# Fitting a nanobody to an IS200-like transposase domain

A lone tryptophan, set in a loop beside a lysine, is the largest residue at this site on a bacterial transposase IS200-like domain-containing protein.

Target sequence: MARIARITVPRYPHYVTQRGNYQKPVFETEDDYEHYIQWLHEYAGEYSLKIWAYCLMPDHVHLVCVPAEKDSLSRALNLLHMRYSQYFNRKRNEKGHLWQGRFYSCILDKKHTYAAVRHIENNPVRAGIVRKPHRYKWSSAYSHVTQKRDGILSYDCYLNAEIEDWSEYLREKDYEQIIKNIKKCSMTGRPCGDDRFIKKFEKLLGRRIKTLPPGRPLKNK

Starting nanobody: EVQLLESGGGEVQPGGSLRLSCAASGFLLRSNVNSWYRQAPGKQREWVSTIYFRGNTYYAESVKGRFTISRDNAKNTLYLQMSSLRAEDTAVYYCATIAFIEIDDVLTPKGYWGQGTLVTVKP

Predicted starting complex, target first:
Amino acid sequence: MARIARITVPRYPHYVTQRGNYQKPVFETEDDYEHYIQWLHEYAGEYSLKIWAYCLMPDHVHLVCVPAEKDSLSRALNLLHMRYSQYFNRKRNEKGHLWQGRFYSCILDKKHTYAAVRHIENNPVRAGIVRKPHRYKWSSAYSHVTQKRDGILSYDCYLNAEIEDWSEYLREKDYEQIIKNIKKCSMTGRPCGDDRFIKKFEKLLGRRIKTLPPGRPLKNK
Amino acid sequence: EVQLLESGGGEVQPGGSLRLSCAASGFLLRSNVNSWYRQAPGKQREWVSTIYFRGNTYYAESVKGRFTISRDNAKNTLYLQMSSLRAEDTAVYYCATIAFIEIDDVLTPKGYWGQGTLVTVKP
């Protein structure tokens, strides 16, 4: 199946996923998480990528990020994931691909940003690791709930200004259809929002946002 | 405190089967991520299989369809059922767990490893 070109729009939130190959664990020790976080901080700063939310699960990662430039997202995350995979493989004396491929991403409207952040910060509860989201060390839930800075997050996110009680926000139920839409859009790279939102991006990009036809030229595969 | 103790290794003919066991103490396997790894003489350590919190299982391509990971929560024991064994499966097999330990009010992952059990597939 042919992939569309990834659509990235500066200053808008993007939902990002990256997963281990064959769903093997990509984090095994505290040092593994710490190196990923350290390099996320470094490359996000270097390429002007704001982090609004994150969750590092044993076999995958979720982010909500805001690029300042059209290439901020791809440059920061591609380098991060390449460097992390080299570290992980060197530590284990292995060769081969740690990640299942390139990261998936989609642009979010405001409604879907609220749903995405709540969903990713609740992932450790759904997985059975913790009973309360803020008890998991490697997600943004701890910082948001306790209001303690973690050095990774950007605190100019409109969710931070609009949400008075982050714990109550995390207890709100997810609407299944909204979550399915976020996951679908991340796989296709299409903007995740209503028709007005999508039309806004068509105007901003000066083009119609559509999937590419099957049979586009092959890439390095 | 936390221990992982492998057993069930030994010699087997090509095409044969073995079942490896890993008894855990000091924590519950079902609350953690449990994996098998192996290391053949002169080779790098290789991931074999993982079972996650909800019981979903995943395998390296080289063993998929021949090996089955499982967990007995009542016995707090991890298993690897190996079948259709080949010479290239000869290795020391390690039980590994990513255990989530409470430190300063948050759960922090720590890696634990067993001592390993040798599996030899005879020519």

All structures and binding outcomes here are computed, not measured. Numbering runs sequentially along each chain and follows no antibody scheme. Substitutions are always in the binder, and the residues they touch belong to the target.

## 1. Positions 52 and 109

In the binder's CDR2 loop, Tyr52 hydrogen-bonds to the backbone of Gln23 and rests against Asp59, while Pro109 in CDR3 lies against Tyr33 and Trp138. What happens on changing tyrosine 52 to alanine and proline 109 to alanine?

The pair is predicted to impair binding, so the starting design stays. No reliable binding arrangement emerges, leaving the contacts unable to explain the loss.

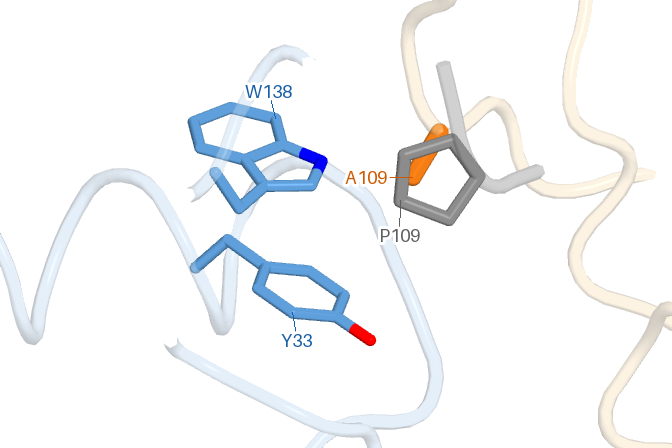
Proline 109 to alanine beside Tyr33 and Trp138, with the old side chain gray, the new one orange and target residues blue. In every panel, a dashed line is a polar contact in that particular model; some don't hold up in repeat predictions, and the text doesn't count them.

## 2. Position 105

Asp105 in CDR3 only grazes the target's Arg135. What does aspartate 105 to glycine do?

The modelled interface improves greatly, making this the best design so far. The glycine backbone hydrogen-bonds to Arg135, although the binder's Thr108 loses contact with Lys137. Glycine allows backbone angles that other residues resist, which may help the loop settle.

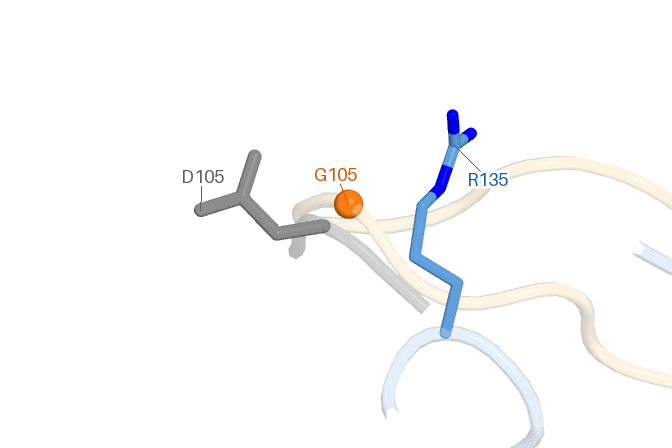
Aspartate 105 to glycine beside the target's Arg135.

## 3. Positions 102 and 107

The binder's Glu102 forms a salt bridge with Arg135, and its Leu107 touches Ile129 and Val130 while bonding backbone to backbone with Arg135. How do glutamate 102 to serine and leucine 107 to isoleucine fare?

They are predicted to improve binding, and both carry forward. Ser102 has no steady partner. Ile107 leaves Ile129 but keeps the other contacts and adds a backbone hydrogen bond with Lys137, which the binder's Thr108 touches again. Better backbone pairing may outweigh the lost salt bridge, though neither substitution is tested alone.

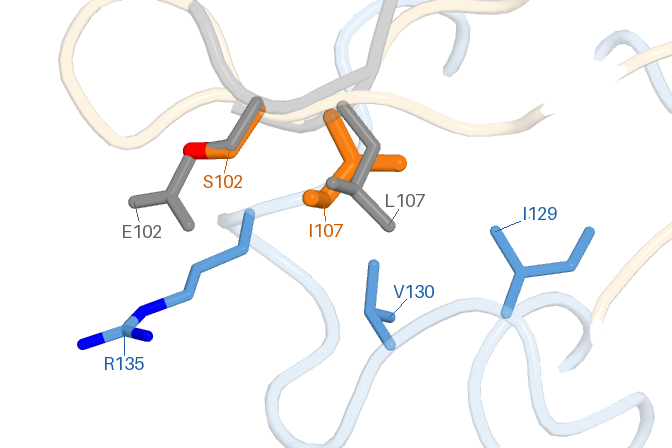
Leucine 107 to isoleucine and glutamate 102 to serine, with the target's Ile129, Val130 and Arg135.

## 4. Positions 100 and 107

Phe100 in CDR3 nestles among the target's Pro58, Ile129 and Tyr136, and the binder's Ile107 pairs with the backbones of Arg135 and Lys137. What follows from phenylalanine 100 to tyrosine with isoleucine 107 to leucine?

The modelled interface deteriorates, and design 3 stands. Tyr100 hydrogen-bonds to Tyr33 but leaves Pro58 and Tyr136, while Leu107 lacks the Lys137 bond. Either poorer nonpolar packing or weaker backbone pairing could be responsible.

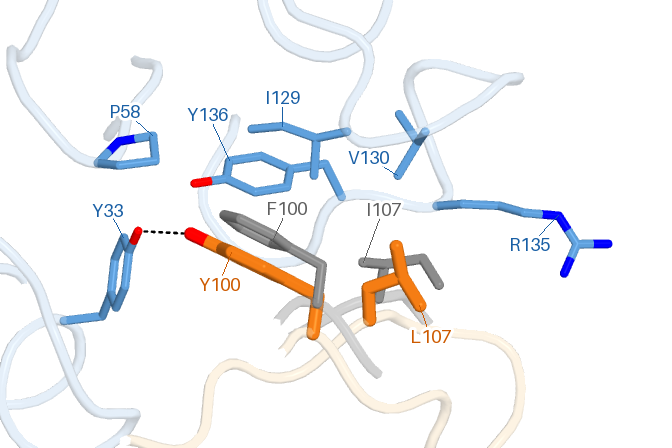
Phenylalanine 100 to tyrosine and isoleucine 107 to leucine, with the target's Tyr33, Pro58, Ile129 and Arg135.

## 5. Positions 58 and 111

Tyr58 in CDR2 leans on the target's Gln23 and hydrogen-bonds to it, whereas Gly111 in CDR3 hardly reaches Glu28. What comes of tyrosine 58 to glycine and glycine 111 to alanine?

Predicted binding is about unchanged, and neither is kept. Both new residues only skim the target. The binder's Asn56 and Thr57 gain hydrogen bonds to Gln23, and its Glu61 gains one to Tyr22, perhaps compensating for the missing ring.

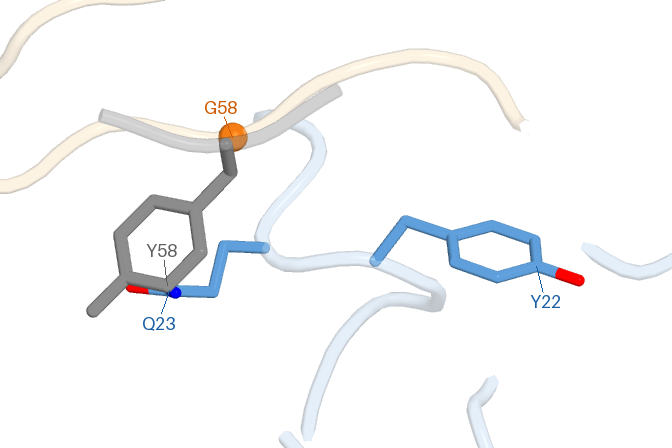
Tyrosine 58 to glycine near the target's Tyr22 and Gln23.

## 6. Positions 106 and 108

The binder's Val106 touches Lys137 and Tyr142, while its Thr108 touches Lys137 and hydrogen-bonds to Trp138. What about valine 106 to tryptophan with threonine 108 to methionine?

The modelled interface deteriorates sharply, so both are dropped. Trp106 adds contact with Tyr136 and Met108 with Glu30, but the Trp138 hydrogen bond disappears, as does the backbone bond from the binder's Ile107 to Lys137. The added bulk may push the loop out of place.

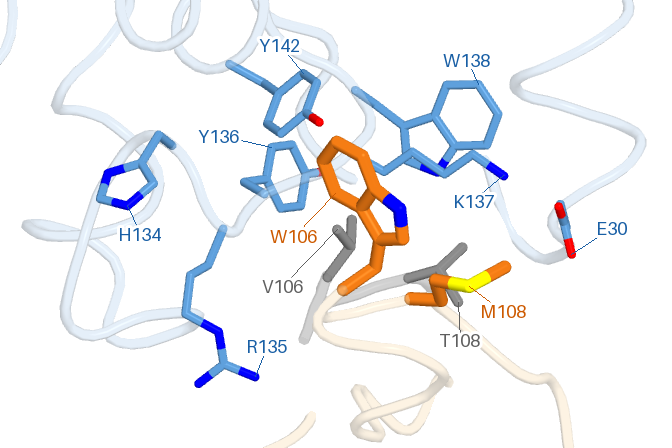
Valine 106 to tryptophan and threonine 108 to methionine, with the target's Glu30, Tyr136, Lys137, Trp138 and Tyr142.

## 7. Positions 98 and 105

Ile98 in CDR3 rests on the target's Pro25 and Glu28, and the binder's Gly105 now just brushes Arg135. How does a design with isoleucine 98 to leucine and glycine 105 to serine compare?

These substitutions are predicted to impair binding severely and are discarded. The binder cannot be placed with confidence, so contacts offer no explanation.

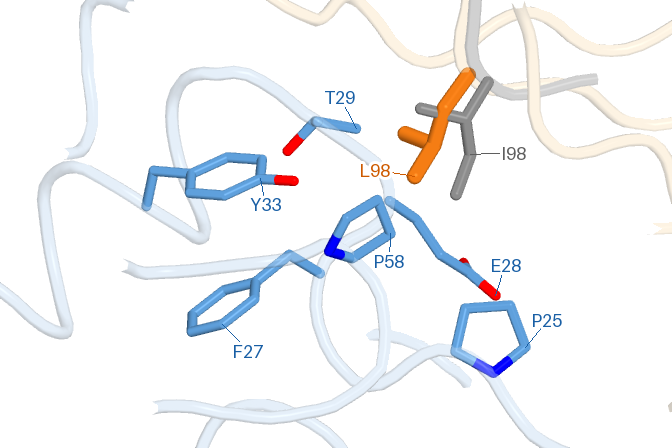
Isoleucine 98 to leucine near the target's Pro25, Phe27 and Glu28.

## 8. Positions 98 and 100

The binder's Ile98 covers Pro25 and Glu28, and its Phe100 meets Pro58, Ile129 and Tyr136. What is the effect of isoleucine 98 to histidine with phenylalanine 100 to leucine?

Predicted binding is greatly impaired, and design 3 remains the best so far. There is no dependable arrangement to inspect. A polar ring at 98 or a smaller side chain at 100 might fit this largely nonpolar surface poorly.

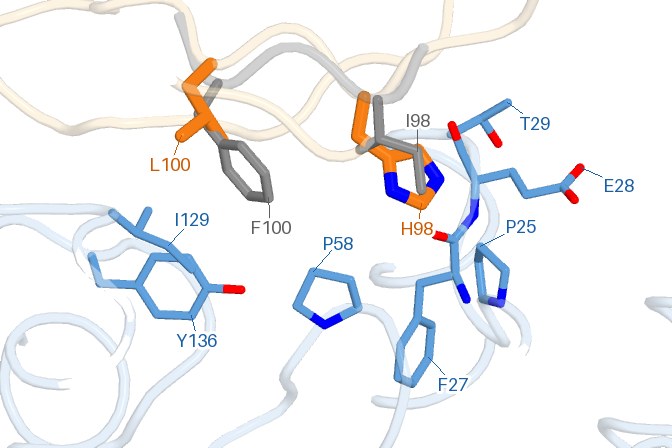
Isoleucine 98 to histidine and phenylalanine 100 to leucine, with the target's Pro25, Glu28, Pro58, Ile129 and Tyr136.

## 9. Positions 58 and 108

The binder's Tyr58 and Thr108 hydrogen-bond to Gln23 and Trp138, respectively. Where do tyrosine 58 to tryptophan and threonine 108 to arginine lead?

The modelled interface deteriorates, and the pair is set aside. Both hydrogen bonds vanish, though Trp58 still touches Gln23. Arg108 forms a salt bridge with Glu30 but also approaches the positive Lys137, where repulsion may offset the gain.

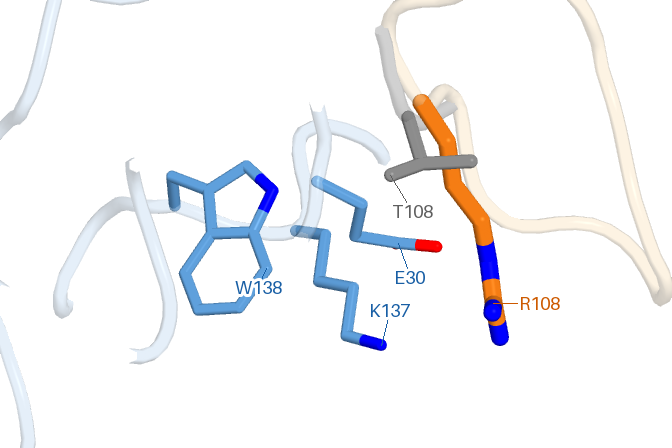
Threonine 108 to arginine with the target's Glu30, Lys137 and Trp138.

## 10. Position 109

The binder's Pro109 sits against Tyr33 and Trp138. What does proline 109 to alanine do alone?

It is predicted to improve binding and carries forward. Ala109 keeps the Tyr33 contact and gains a backbone hydrogen bond with Glu30, perhaps because removing proline's ring relaxes the loop. This points to the loss of the binder's Tyr52 as the trouble in design 1, although the backgrounds differ.

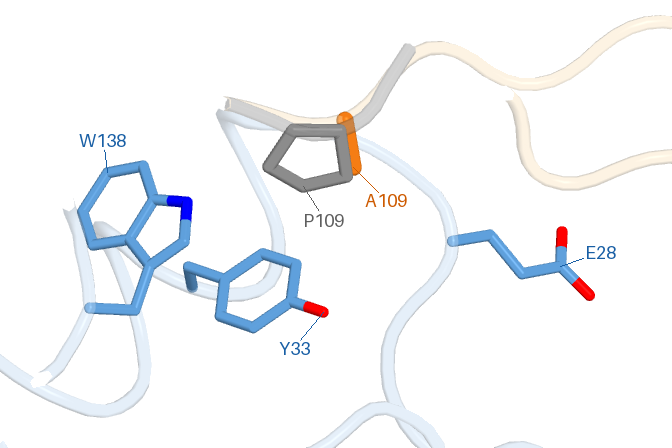
Proline 109 to alanine with the target's Glu28, Tyr33 and Trp138.

## 11. Position 109

With the binder's Ala109 touching Tyr33 and bonded to Glu30, how does alanine 109 to histidine fare?

The modelled interface deteriorates, so alanine stays. His109 hydrogen-bonds to Tyr33 and the backbones of Glu28 and Thr29, but the Glu30 bond goes, and the binder's Phe100 leaves Tyr136. Accommodating a large polar ring may cost more than its bonds return.

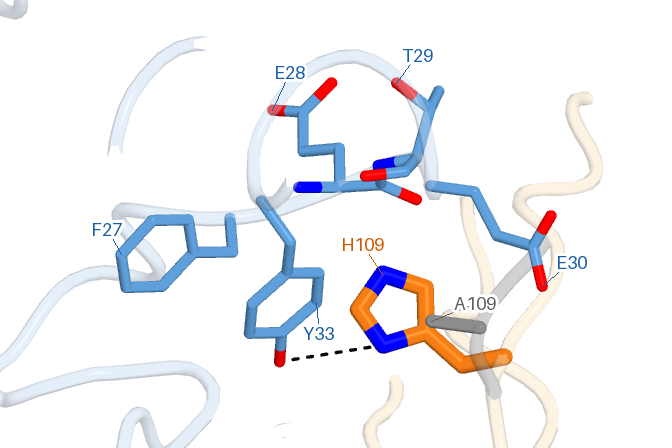
Alanine 109 to histidine among the target's Phe27, Glu28, Thr29, Glu30 and Tyr33.

## 12. Positions 106 and 109

The binder's Val106 now touches only Lys137, while its Ala109 meets Glu30 and Tyr33. What results from valine 106 to leucine and alanine 109 to valine?

Together they are predicted to improve binding, giving the best design so far. Leu106 spans Arg135, Lys137 and Tyr142, and Val109 fits against Thr29 and Tyr33. The backbone bond to Glu30 goes, but the binder's Thr108 now hydrogen-bonds to that residue. Modest nonpolar growth may fill spare room at either position.

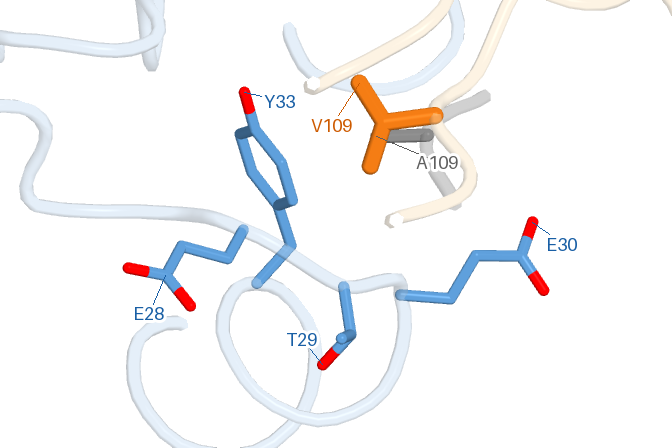
Alanine 109 to valine beside the target's Thr29, Glu30 and Tyr33.

## 13. Position 58

The binder's Tyr58 still lies against Gln23 and hydrogen-bonds to it. What does tyrosine 58 to glutamate bring?

The modelled interface deteriorates markedly, and tyrosine is retained. Glu58 touches Tyr22 and Gln23 without a hydrogen bond. In the binder's framework, Glu61 loses Tyr22 and Arg45 loses its backbone bond with Lys95. Since glycine is tolerated in design 5, the new charge is a likelier cause than the missing ring.

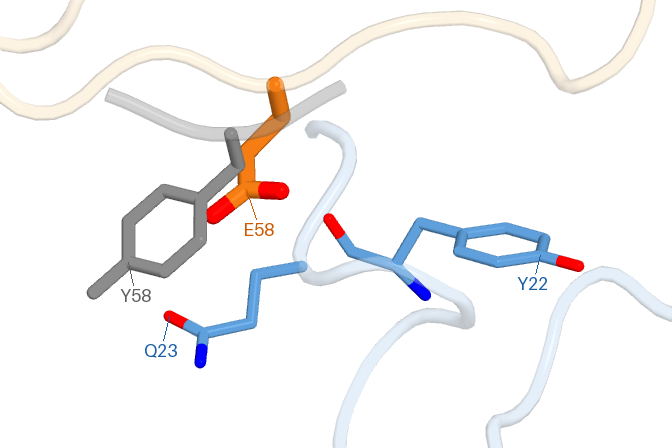
Tyrosine 58 to glutamate near the target's Tyr22 and Gln23.

## 14. Positions 53 and 103

Phe53 in CDR2 rests on the target's Ala127 and Ile129, while Ile103 in CDR3 scarcely meets Glu30. How do phenylalanine 53 to isoleucine and isoleucine 103 to threonine compare?

The modelled interface improves, and both are kept. Ile53 lies against Gly128 and Ile129, Thr103 makes no lasting contact, and the binder's Ile107 gains packing against Arg135. A snugger fit at 53 or a more polar residue at 103 could account for this.

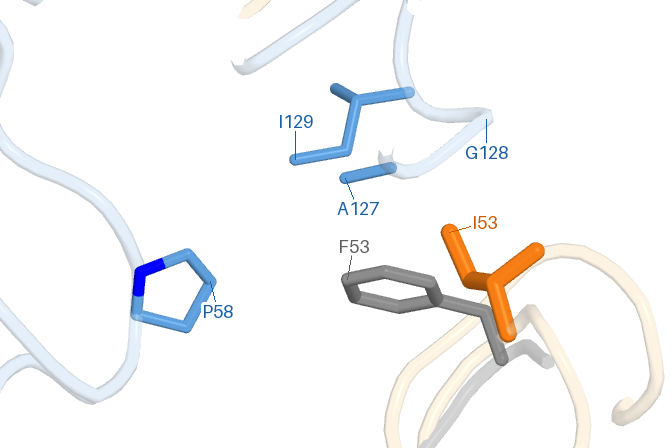
Phenylalanine 53 to isoleucine with the target's Ala127, Gly128 and Ile129.

## 15. Positions 105 and 109

The binder's Gly105 lightly touches Arg135, and its Val109 contacts Thr29 and Tyr33. What happens with glycine 105 to glutamine and valine 109 to tyrosine?

The pair is predicted to impair binding greatly and is dropped. Gln105 makes a backbone hydrogen bond to Arg135 and Tyr109 hydrogen-bonds to Tyr33 and Tyr136, but the binder's Thr108 loses Glu30. Crowding at 109 or reduced flexibility at 105 would fit the earlier designs.

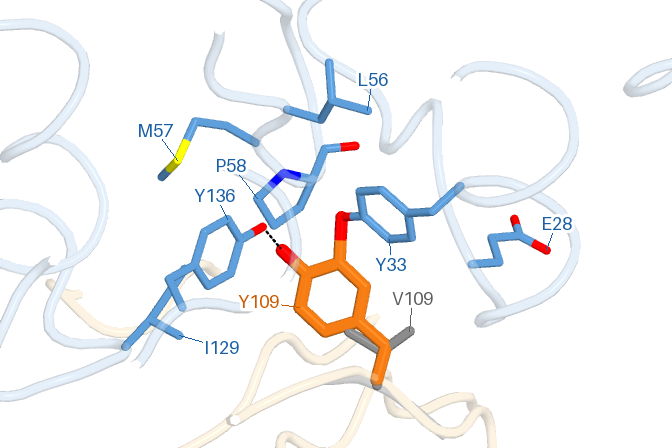
Valine 109 to tyrosine among the target's Tyr33, Pro58 and Tyr136.

## What this target wants from a binder

Design 14 is the best overall, with predicted binding far better than that of the start.

Its sequence: EVQLLESGGGEVQPGGSLRLSCAASGFLLRSNVNSWYRQAPGKQREWVSTIYIRGNTYYAESVKGRFTISRDNAKNTLYLQMSSLRAEDTAVYYCATIAFISTDGLITVKGYWGQGTLVTVKP

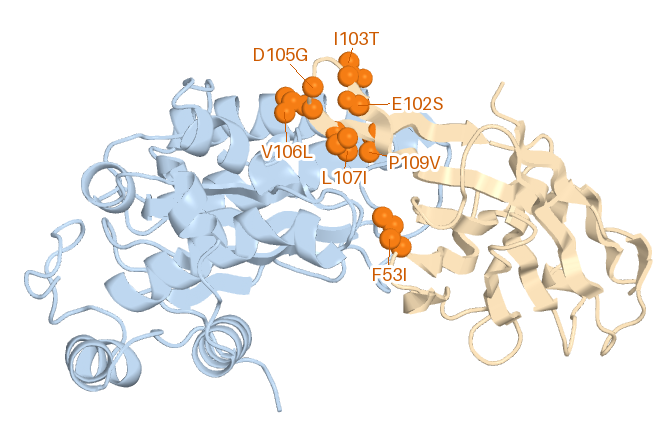
The final complex, with the target pale blue, the binder pale orange and side chains that differ from the start as orange spheres.

The predictions favor a CDR3 that pairs its backbone with the target's Arg135 and Lys137 through isoleucine at 107. Around it they favor flexible glycine at 105, a medium aliphatic residue at 106, hydrogen-bonding threonine at 108, and alanine or valine at 109 against the target's Tyr33.

They also favor keeping the binder's nonpolar Ile98 and Phe100 over the target's prolines, its Tyr52 and Tyr58 at Gln23, and a hydrophobic residue at 53 against Ile129, although much of this evidence comes from paired substitutions. The binder's framework residues Tyr37, Gln44, Arg45 and Trp47 add contacts but are never varied.

The modelled results argue against negative charge at 58 or 105 and, less directly, against bulky side chains at 106, 108 and 109. Extra hydrogen bonds often accompany poorer predicted binding when existing contacts are lost in making them.